The target is a HigA family antitoxin from Propionibacteriaceae, the partner that restrains a toxin in a bacterial toxin-antitoxin pair; the sequence used may be one domain of it.

Target sequence: MTTLGATVAAPIHPGEILMEELLIPLGISQRRLSVATGLSLQEISELVHCKCRITSDLAHRLAAYFGTSDQFWFDLQDSYDLESAEAACLC

The binder is a nanobody, numbered sequentially along its chain.

Starting binder sequence: QVQLQESGGGLVQPGGSLRLSCAASGDISDMKSVGWYRQAPGHQRELVAVKYKRRPPGYTESVKGRFTISRDNARKMVYLQMNSLKPEDTAVYYCNANPSLLALLYGGEGEYWGQGTQVTVSS

Folding the sequences together gives this model.
């Protein structure tokens, strides 16, 4: 069975994927992520609180650290944008 | 592994209220989402409500303001309070839980579903 419609009613931001699917299960703190990726704590905080978009720089750094493709992050942002008219932010 | 069992469905007059309950066989505190879906005869199953761990719930437009999803992890329950019921709310209602947001995004492994409970709103 599918869960079609859930992401329309409550779209899933890439920051929620970062927090719930990567940081929490792997036991990685935001500080550790900051040191490893070179992203500032402020940038990471904004992303996990769904206050900014995945930029090319964010996608590249996260992909390198977690071993995903850059496209994984771009696809998450595209899905969020399609399902939501909610505010975008610049990081 | 989690098994879900719905209850609380039934026949109700328009304008009435029902509270659906979904009992889980195990701990649901780590589920990344819980939700309610419904399927009317001749229609595809549609989302009614979804609740994530830390965000406000989402609702399909036709039920906003009338339905409220909640979860009680200590009691292993998910609820749907349905107020101001209309004949178009008639459907089988299914409880759903997902251990992964990626499963929710892409549809797949880890989804848990109940067997459904009938709600009938007759004029």
């Amino acid at each position: 069975m599918t869960t079609l419609g859930a992401t329309v009613a409550a779209p899933i931001h890439p920051g929620e994927i970062l927090m719930e699917e990567l940081l929490i299960p792997l036991g990685i703190s935001q500080r550790r992520l900051s040191v490893a990726t070179g992203l500032s704590l402020q940038e990471i905080s904004e992303l996990v609180h769904c206050k900014c978009r995945i930029t090319s720089d964010l996608a590249h750094r996260l992909a390198a650290y977690f071993g995903t493709s850059d496209q994984f992050w771009f696809d998450l942002q595209d899905s969020y944008d399609l399902e939501s008219a909610e505010a975008a932010c610049l990081c | 592994q989690v098994q879900l069992q719905e209850s609380g469905g039934g026949l109700v007059q328009p304008g009435g209220s029902l509270r659906l309950s979904c009992a889980a066989s195990g701990d649901i505190s780590d589920m990344k989402s819980v939700g309610w879906y419904r399927q009317a005869p001749g229609h595809q199953r549609e989302l009614v409500a979804v609740k994530y761990k830390r965000r406000p719930p989402g609702y399909t437009e036709s039920v906003k303001g009338r339905f409220t999803i909640s979860r009680d992890n200590a009691r292993k329950m998910v609820y749907l309070q349905m107020n101001s019921l209309k004949p178009e709310d008639t459907a089988v209602y299914y409880c759903n839980a997902n251990p992964s947001l990626l499963a929710l995004l892409y549809g797949g492994e880890g989804e848990y579903w109940g067997q459904g409970t009938q709600v009938t709103v007759s004029s």

Every structure here is modelled, and every gain or loss is a computer model's score of a predicted interface, not a laboratory measurement.

In the starting model, the binder sits against a target surface that mixes acid and grease. Three basic side chains, Lys32 in CDR1 and Arg54 and Arg55 in CDR2, form salt bridges with the target's Glu16 and Glu20. CDR3 brings leucines: Leu101, Leu102 and Leu105 all pack on the target's Ile17, and Leu102 also reaches its Phe72. Tyr52 in CDR2 packs on the target's Ala10 and Ile12, while several framework residues touch the start of the target chain.

## Trial 1: N98Y + L102R

Both changes fall in CDR3. Can this loop take a larger aromatic at 98 and a positive charge at 102?

The pair underperforms the starting design by a wide margin in silico, so the start remains the running best. Asn98 makes only slight contact with the target's Thr3, but Leu102 packs on its Ile17 and Phe72. A charged arginine probably suits those greasy neighbors poorly. The variant's predicted pose is too uncertain to read new contacts from.

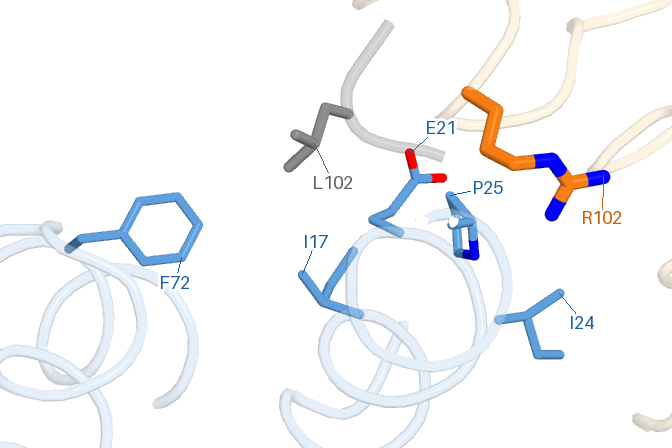
L102R, laid onto the earlier design's pose, with the old side chain gray, the new one orange and the target's Ile17, Glu21 and Phe72 among the residues in blue. Throughout, dashed lines are the polar contacts of just the one model drawn; some don't hold up in repeat predictions, and the text doesn't count them.

## Trial 2: K32L + L105K

This trial puts leucine in place of a lysine in CDR1 and lysine in place of a leucine in CDR3. Does it matter where the charge and the grease sit?

The swap is computed to be strongly unfavorable, and the running best stands. Lys32 has a salt bridge with the target's Glu20 and a hydrogen bond to that residue's backbone; Leu105 packs on Ile12 and Ile17. The likely problem is that leucine cannot answer an acid, while lysine brings charge to a greasy site. The model settles on no reliable pose.

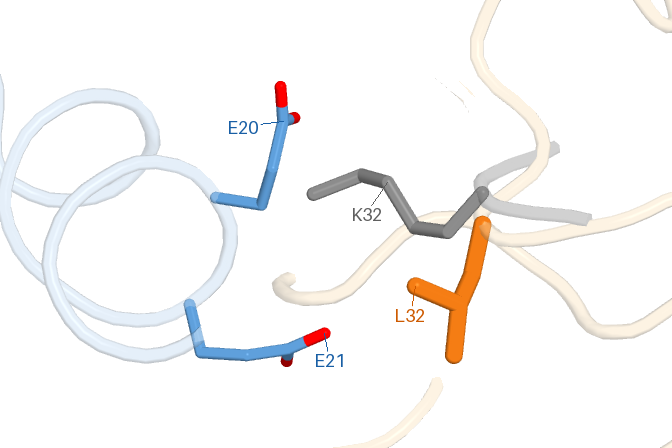
K32L, laid onto the earlier design's pose, near the target's Glu20 and Glu21.

## Trial 3: R55D + L102V

Here a CDR2 arginine becomes an aspartate, and a CDR3 leucine becomes the smaller valine. What does reversing a charge do?

The modelled interface deteriorates, and the running best is kept. Arg55 forms a salt bridge with the target's Glu16 and a hydrogen bond to the backbone of Pro11. Aspartate would set negative against negative, a plausible reason for the loss, though the trimmed Leu102 may contribute. The variant's placement is uncertain.

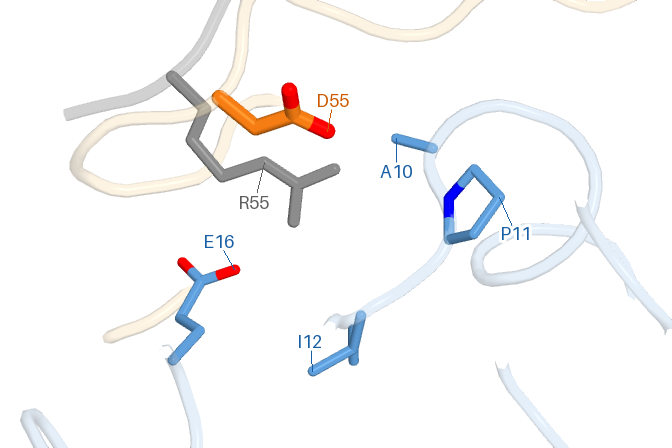
R55D, laid onto the earlier design's pose, beside the target's Pro11 and Glu16.

## Trial 4: Y106W + E111D

Both changes are again in CDR3: one aromatic for a larger one, and one acid for a shorter one. Is there anything to gain?

The pair outperforms the running best in silico and replaces it. Tyr106 only grazes the target's Leu76, whereas Trp106 packs on Phe72, Asp75 and Leu76 and hydrogen-bonds to Ser79. Position 111 stays at the margin, near Thr3. Tryptophan's larger aromatic surface probably helps, but the two changes were not tested apart.

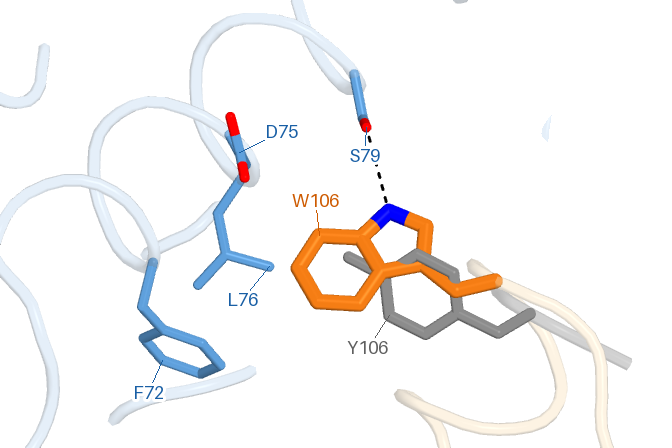
Y106W beside the target's Phe72, Asp75, Leu76 and Ser79.

## Trial 5: V50W + L105I

CDR2 gains a bulky tryptophan, and CDR3 exchanges leucine for its isomer isoleucine. Does more surface at 50 help?

The modelled interface deteriorates, and the trial 4 design stays the running best. Trp50 packs on the target's Ala10 and Pro11 where Val50 had packed on Ala6, and Ile105 packs on Ile12 and Ile17 instead of Thr7 and Ser79. Yet the whole pose shifts, and Tyr37 in the framework loses its contacts with Thr3. The added bulk may force that shift, so new contacts need not mean a better prediction.

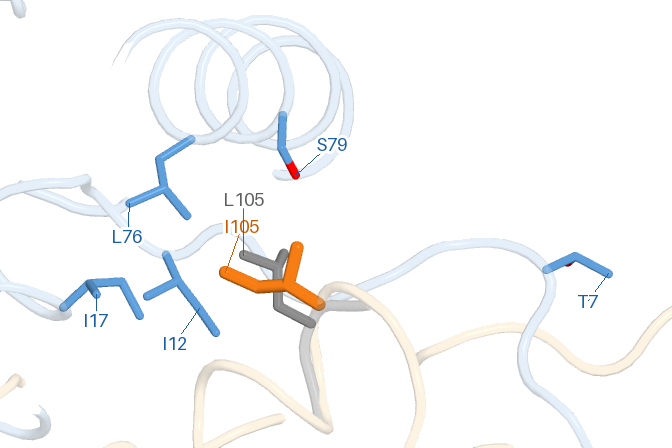
L105I near the target's Thr7, Ile12, Ile17 and Ser79.

## Trial 6: Y52I + L104Y

A tyrosine leaves CDR2 for isoleucine, while another arrives in CDR3 in place of leucine. Can the loops trade an aromatic?

The trade is computed to be favorable, and this design becomes the running best. The gain comes despite a loss: Tyr52 had a hydrogen bond to the backbone of the target's Ala10 and packed on Ile12, which Ile52 only skims. Tyr104 now packs on Ile12, where Leu104 had packed on Thr3 and Ala6. The aromatic ring may suit Ile12, but the pose also shifts and neither change can claim the credit.

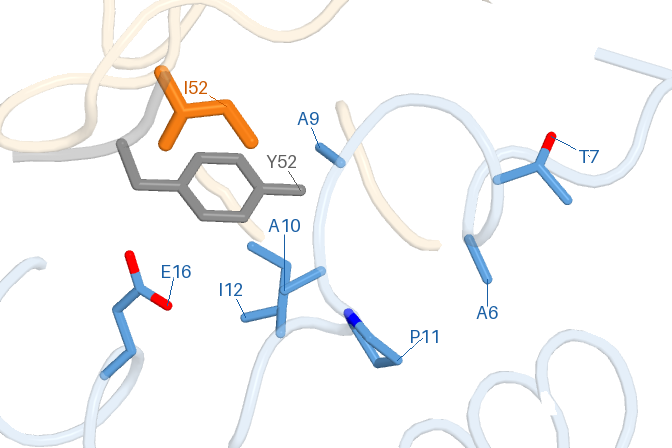
Y52I near the target's Ala10, Ile12 and Glu16.

## Trial 7: R54N + L101F

CDR2 loses a positive charge, and CDR3 swaps leucine for a larger aromatic. Can the interface absorb both?

It underperforms the running best by a wide margin in silico, so nothing is carried forward. Arg54 has a salt bridge with the target's Glu20; the neutral Asn54 keeps only light contact. Phe101 still packs on Ile17 and Glu20 and retains its backbone hydrogen bond to Glu21. Lost charge pairing is a likely factor, even though neighboring Lys53 picks up a salt bridge with Glu20.

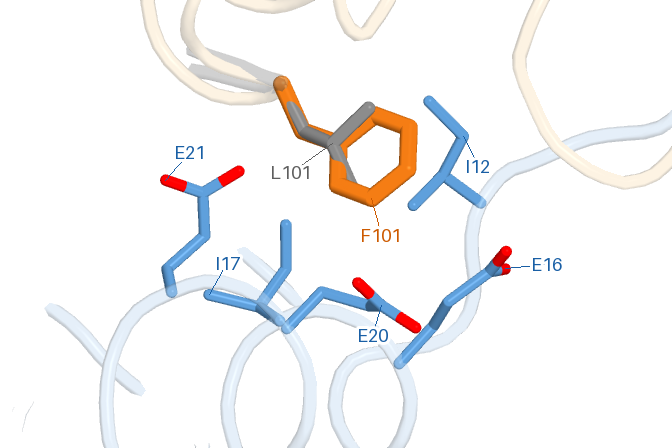
L101F near the target's Ile12, Ile17, Glu20 and Glu21.

## Trial 8: S100T + L102S

Two neighboring CDR3 positions change, one adding a methyl group and the other replacing leucine with small, polar serine. Which matters more, the added contact or the lost grease?

The pair is computed to be strongly unfavorable, and the running best is unchanged. Thr100 packs on the target's Glu21, which Ser100 only brushes. Ser102, however, gives up Leu102's packing on Ile17 and Phe72, and Trp106 loses its hydrogen bond to Ser79. The shrunken greasy surface probably outweighs the threonine contact.

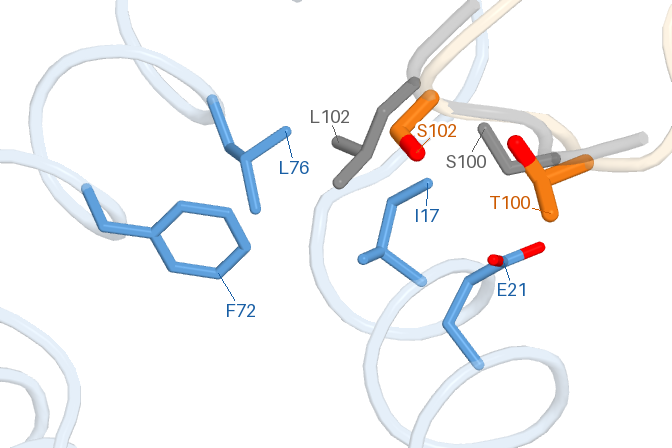
L102S + S100T near the target's Ile17, Glu21 and Phe72.

## Trial 9: I52Y + W106Y

This trial returns tyrosine to both 52 and 106, in a binder that now has Tyr104. Do the original residues still serve?

The modelled interface deteriorates sharply, leaving the running best in place. Ile52 makes only light contacts, but Trp106 packs on the target's Asp75 and Leu76 and hydrogen-bonds to Ser79. Tyrosine's smaller ring system may not replace that surface. With no dependable pose, the two effects cannot be separated.

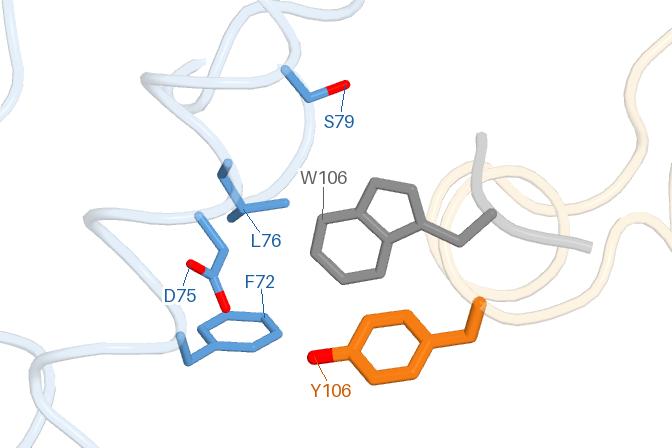
W106Y near the target's Asp75, Leu76 and Ser79.

## Trial 10: S100N + L101T

In CDR3, serine becomes asparagine and leucine becomes threonine. Can position 101 be smaller and more polar?

The pair falls far below the running best in silico and is dropped. Leu101 packs on the target's Glu16, Ile17 and Glu20, and its backbone hydrogen-bonds to Glu21; Ser100 lies only lightly against Glu21. Threonine offers less greasy surface, a probable handicap, but the variant has no trustworthy pose and S100N cannot be judged from this pairing.

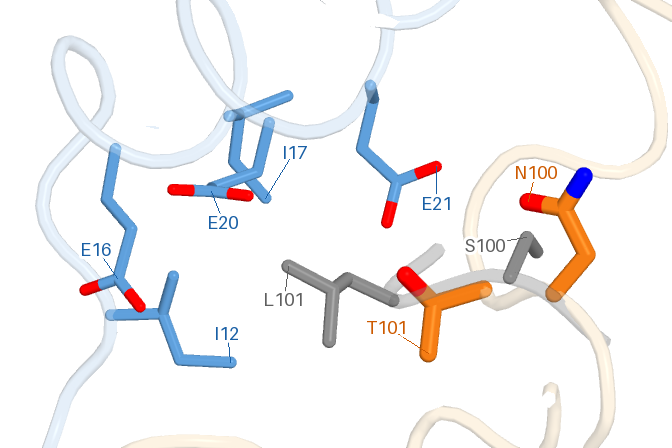
L101T + S100N near the target's Glu16, Ile17, Glu20 and Glu21.

## Trial 11: S33T + W106R

CDR1 gains a methyl group at 33, and CDR3 replaces tryptophan with arginine. With Asp75 nearby on the target, could a positive charge stand in for the aromatic?

The variant underperforms the running best in silico and is not kept. Arg106 holds no steady contact with the target, so the packing on Asp75 and Leu76 and the hydrogen bond to Ser79 all disappear. Position 33 has no steady contact either way. Losing the aromatic surface is the likelier cause, even with a new salt bridge from Lys32 to Glu20.

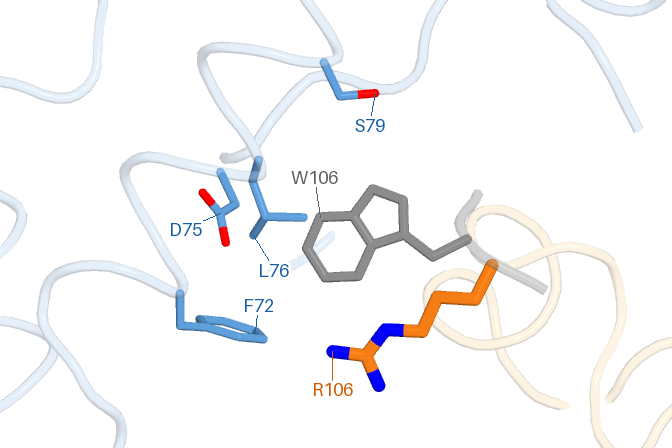
W106R near the target's Asp75, Leu76 and Ser79.

## Trial 12: G58L + L101Y

CDR2 trades glycine for leucine, and CDR3 trades leucine for tyrosine. Is there room for both larger side chains?

The pair is computed to be strongly unfavorable, and the running best holds. Gly58 sits lightly against the target's Val8, while Leu101 packs on Glu16, Ile17 and Glu20. Added size may be hard to fit at either position, but the model gives no firm pose to show which one matters.

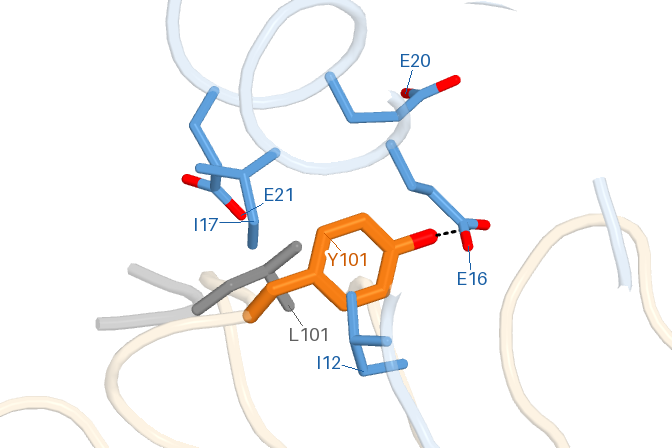
L101Y near the target's Glu16, Ile17, Glu20 and Glu21.

## Trial 13: Y104V + L105G

Two adjacent CDR3 side chains shrink, one to valine and the other to glycine. How much does their bulk count?

The modelled interface deteriorates by a large margin, and the running best survives. Tyr104 and Leu105 both pack on the target's Ile12. Valine has less surface and glycine has no side chain at all, so lost greasy contact is a reasonable explanation. The pose is too doubtful to divide the blame.

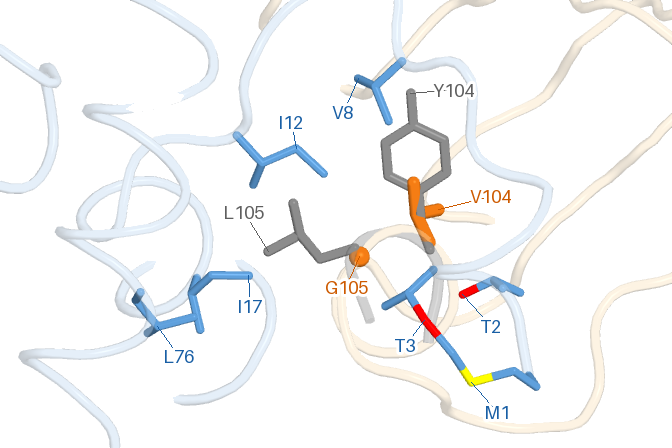
Y104V + L105G, with the target's Thr3, Val8, Ile12 and Ile17 among the residues drawn.

## Trial 14: Y59M + W106N

CDR2 exchanges tyrosine for methionine, and CDR3 exchanges tryptophan for small, polar asparagine. Can other contacts make up the difference?

The pair underperforms the running best by a wide margin in silico and goes no further. Asn106 merely grazes the target's Thr2, losing Asp75, Leu76 and Ser79. Met59 touches Ala9 lightly, much as Tyr59 touched Thr7 and Val8. The pose shifts, and Arg55 loses its contacts with Ala10. Asparagine's lack of aromatic surface probably hurts, despite a gained Lys32 salt bridge with Glu20.

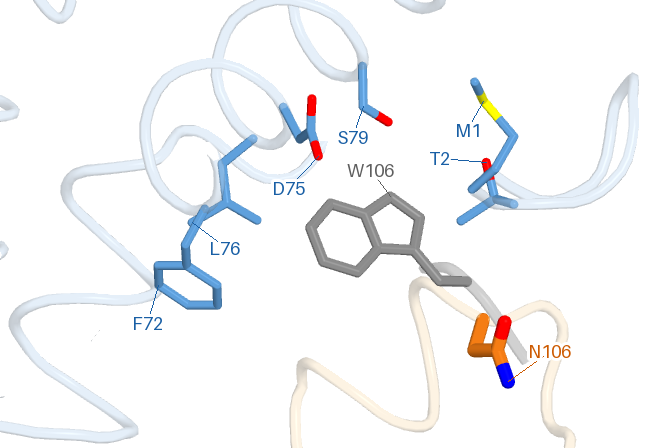
W106N near the target's Thr2, Asp75, Leu76 and Ser79.

## Trial 15: I52Y + W106F

Tyrosine again replaces Ile52 in CDR2, now with phenylalanine at 106 in CDR3. Is any aromatic enough at 106?

The combination is computed to be strongly unfavorable, so the running best remains. Phenylalanine is aromatic but smaller than tryptophan and cannot make a side-chain hydrogen bond like the one Trp106 has with the target's Ser79. That may explain part of the loss; I52Y may explain the rest, and the uncertain pose does not settle it.

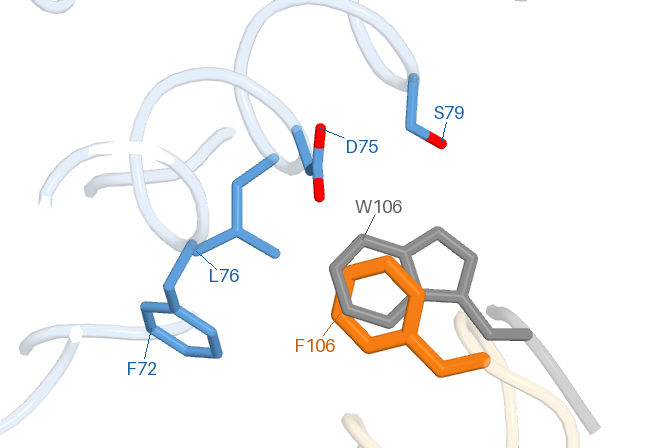
W106F near the target's Phe72, Asp75, Leu76 and Ser79.

## Trial 16: S100N + D111N

Asparagine enters CDR3 twice, replacing serine at 100 and aspartate at 111. Do such modest changes at the edge register?

The pair outperforms the running best in silico and is carried forward. The contacts do not explain why: Asn100 touches the target's Glu21 as lightly as Ser100 did, and position 111 has no steady contact before or after.

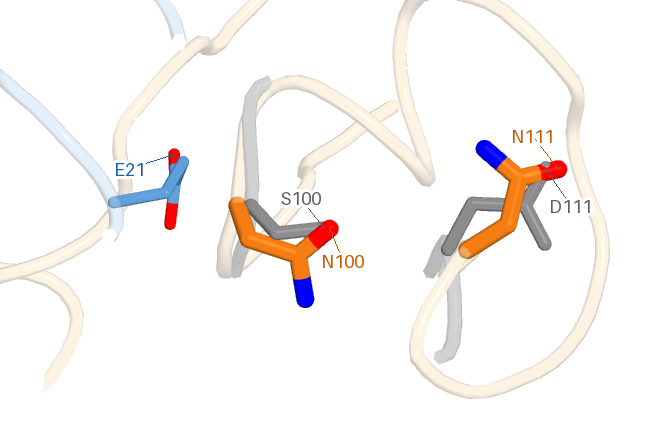
S100N + D111N near the target's Glu21.

## The overall best

The trial 16 design is the overall best, predicted to be far better than the start. It carries Y52I, S100N, L104Y, Y106W and, at 111, asparagine in place of the original glutamate.

Final binder sequence: QVQLQESGGGLVQPGGSLRLSCAASGDISDMKSVGWYRQAPGHQRELVAVKIKRRPPGYTESVKGRFTISRDNARKMVYLQMNSLKPEDTAVYYCNANPNLLAYLWGGEGNYWGQGTQVTVSS

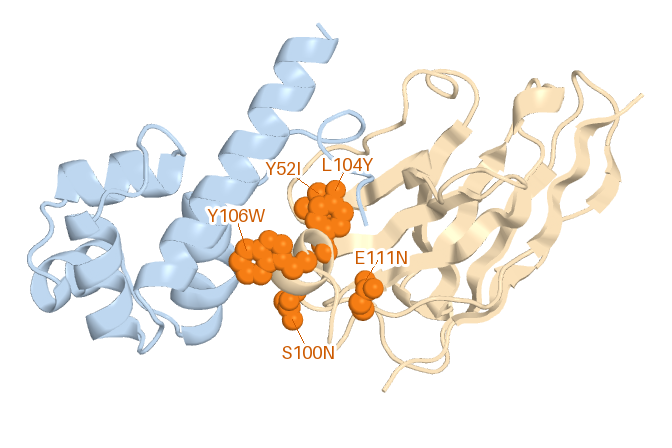
The whole final complex, with the target pale blue, the binder pale orange and the side chains that differ from the start as orange spheres.

## What this target wants from a binder

The predictions favor basic side chains facing the target's acidic helix. Lys32, Arg54 and Arg55 pair with Glu16, Glu20 and Glu21 in the final model, and the trials that removed or reversed one of these charges all lost, though each included a second change.

They also favor a greasy CDR3. Leucine outlasts every substitute tried at 101, 102 and 105, whether polar, charged, smaller or simply reshaped, near the target's Ile12, Ile17 and Phe72. Tyrosine at 104 arrived in a winning pair, and the valine trial lost.

At 106, tryptophan is the clearest preference: tyrosine, phenylalanine, arginine and asparagine all appear in losing pairs. It packs on Phe72, Asp75 and Leu76 and hydrogen-bonds to Ser79. At 52, isoleucine is favored over tyrosine, but always alongside another change.

What to avoid is charge or small polar groups among the leucines, acid facing the target's glutamates, and the assumption that more contact means a better score: V50W and S100T both gained packing in trials that lost. Asparagine at 100 and 111 is favored only as a pair, for reasons the contacts leave open.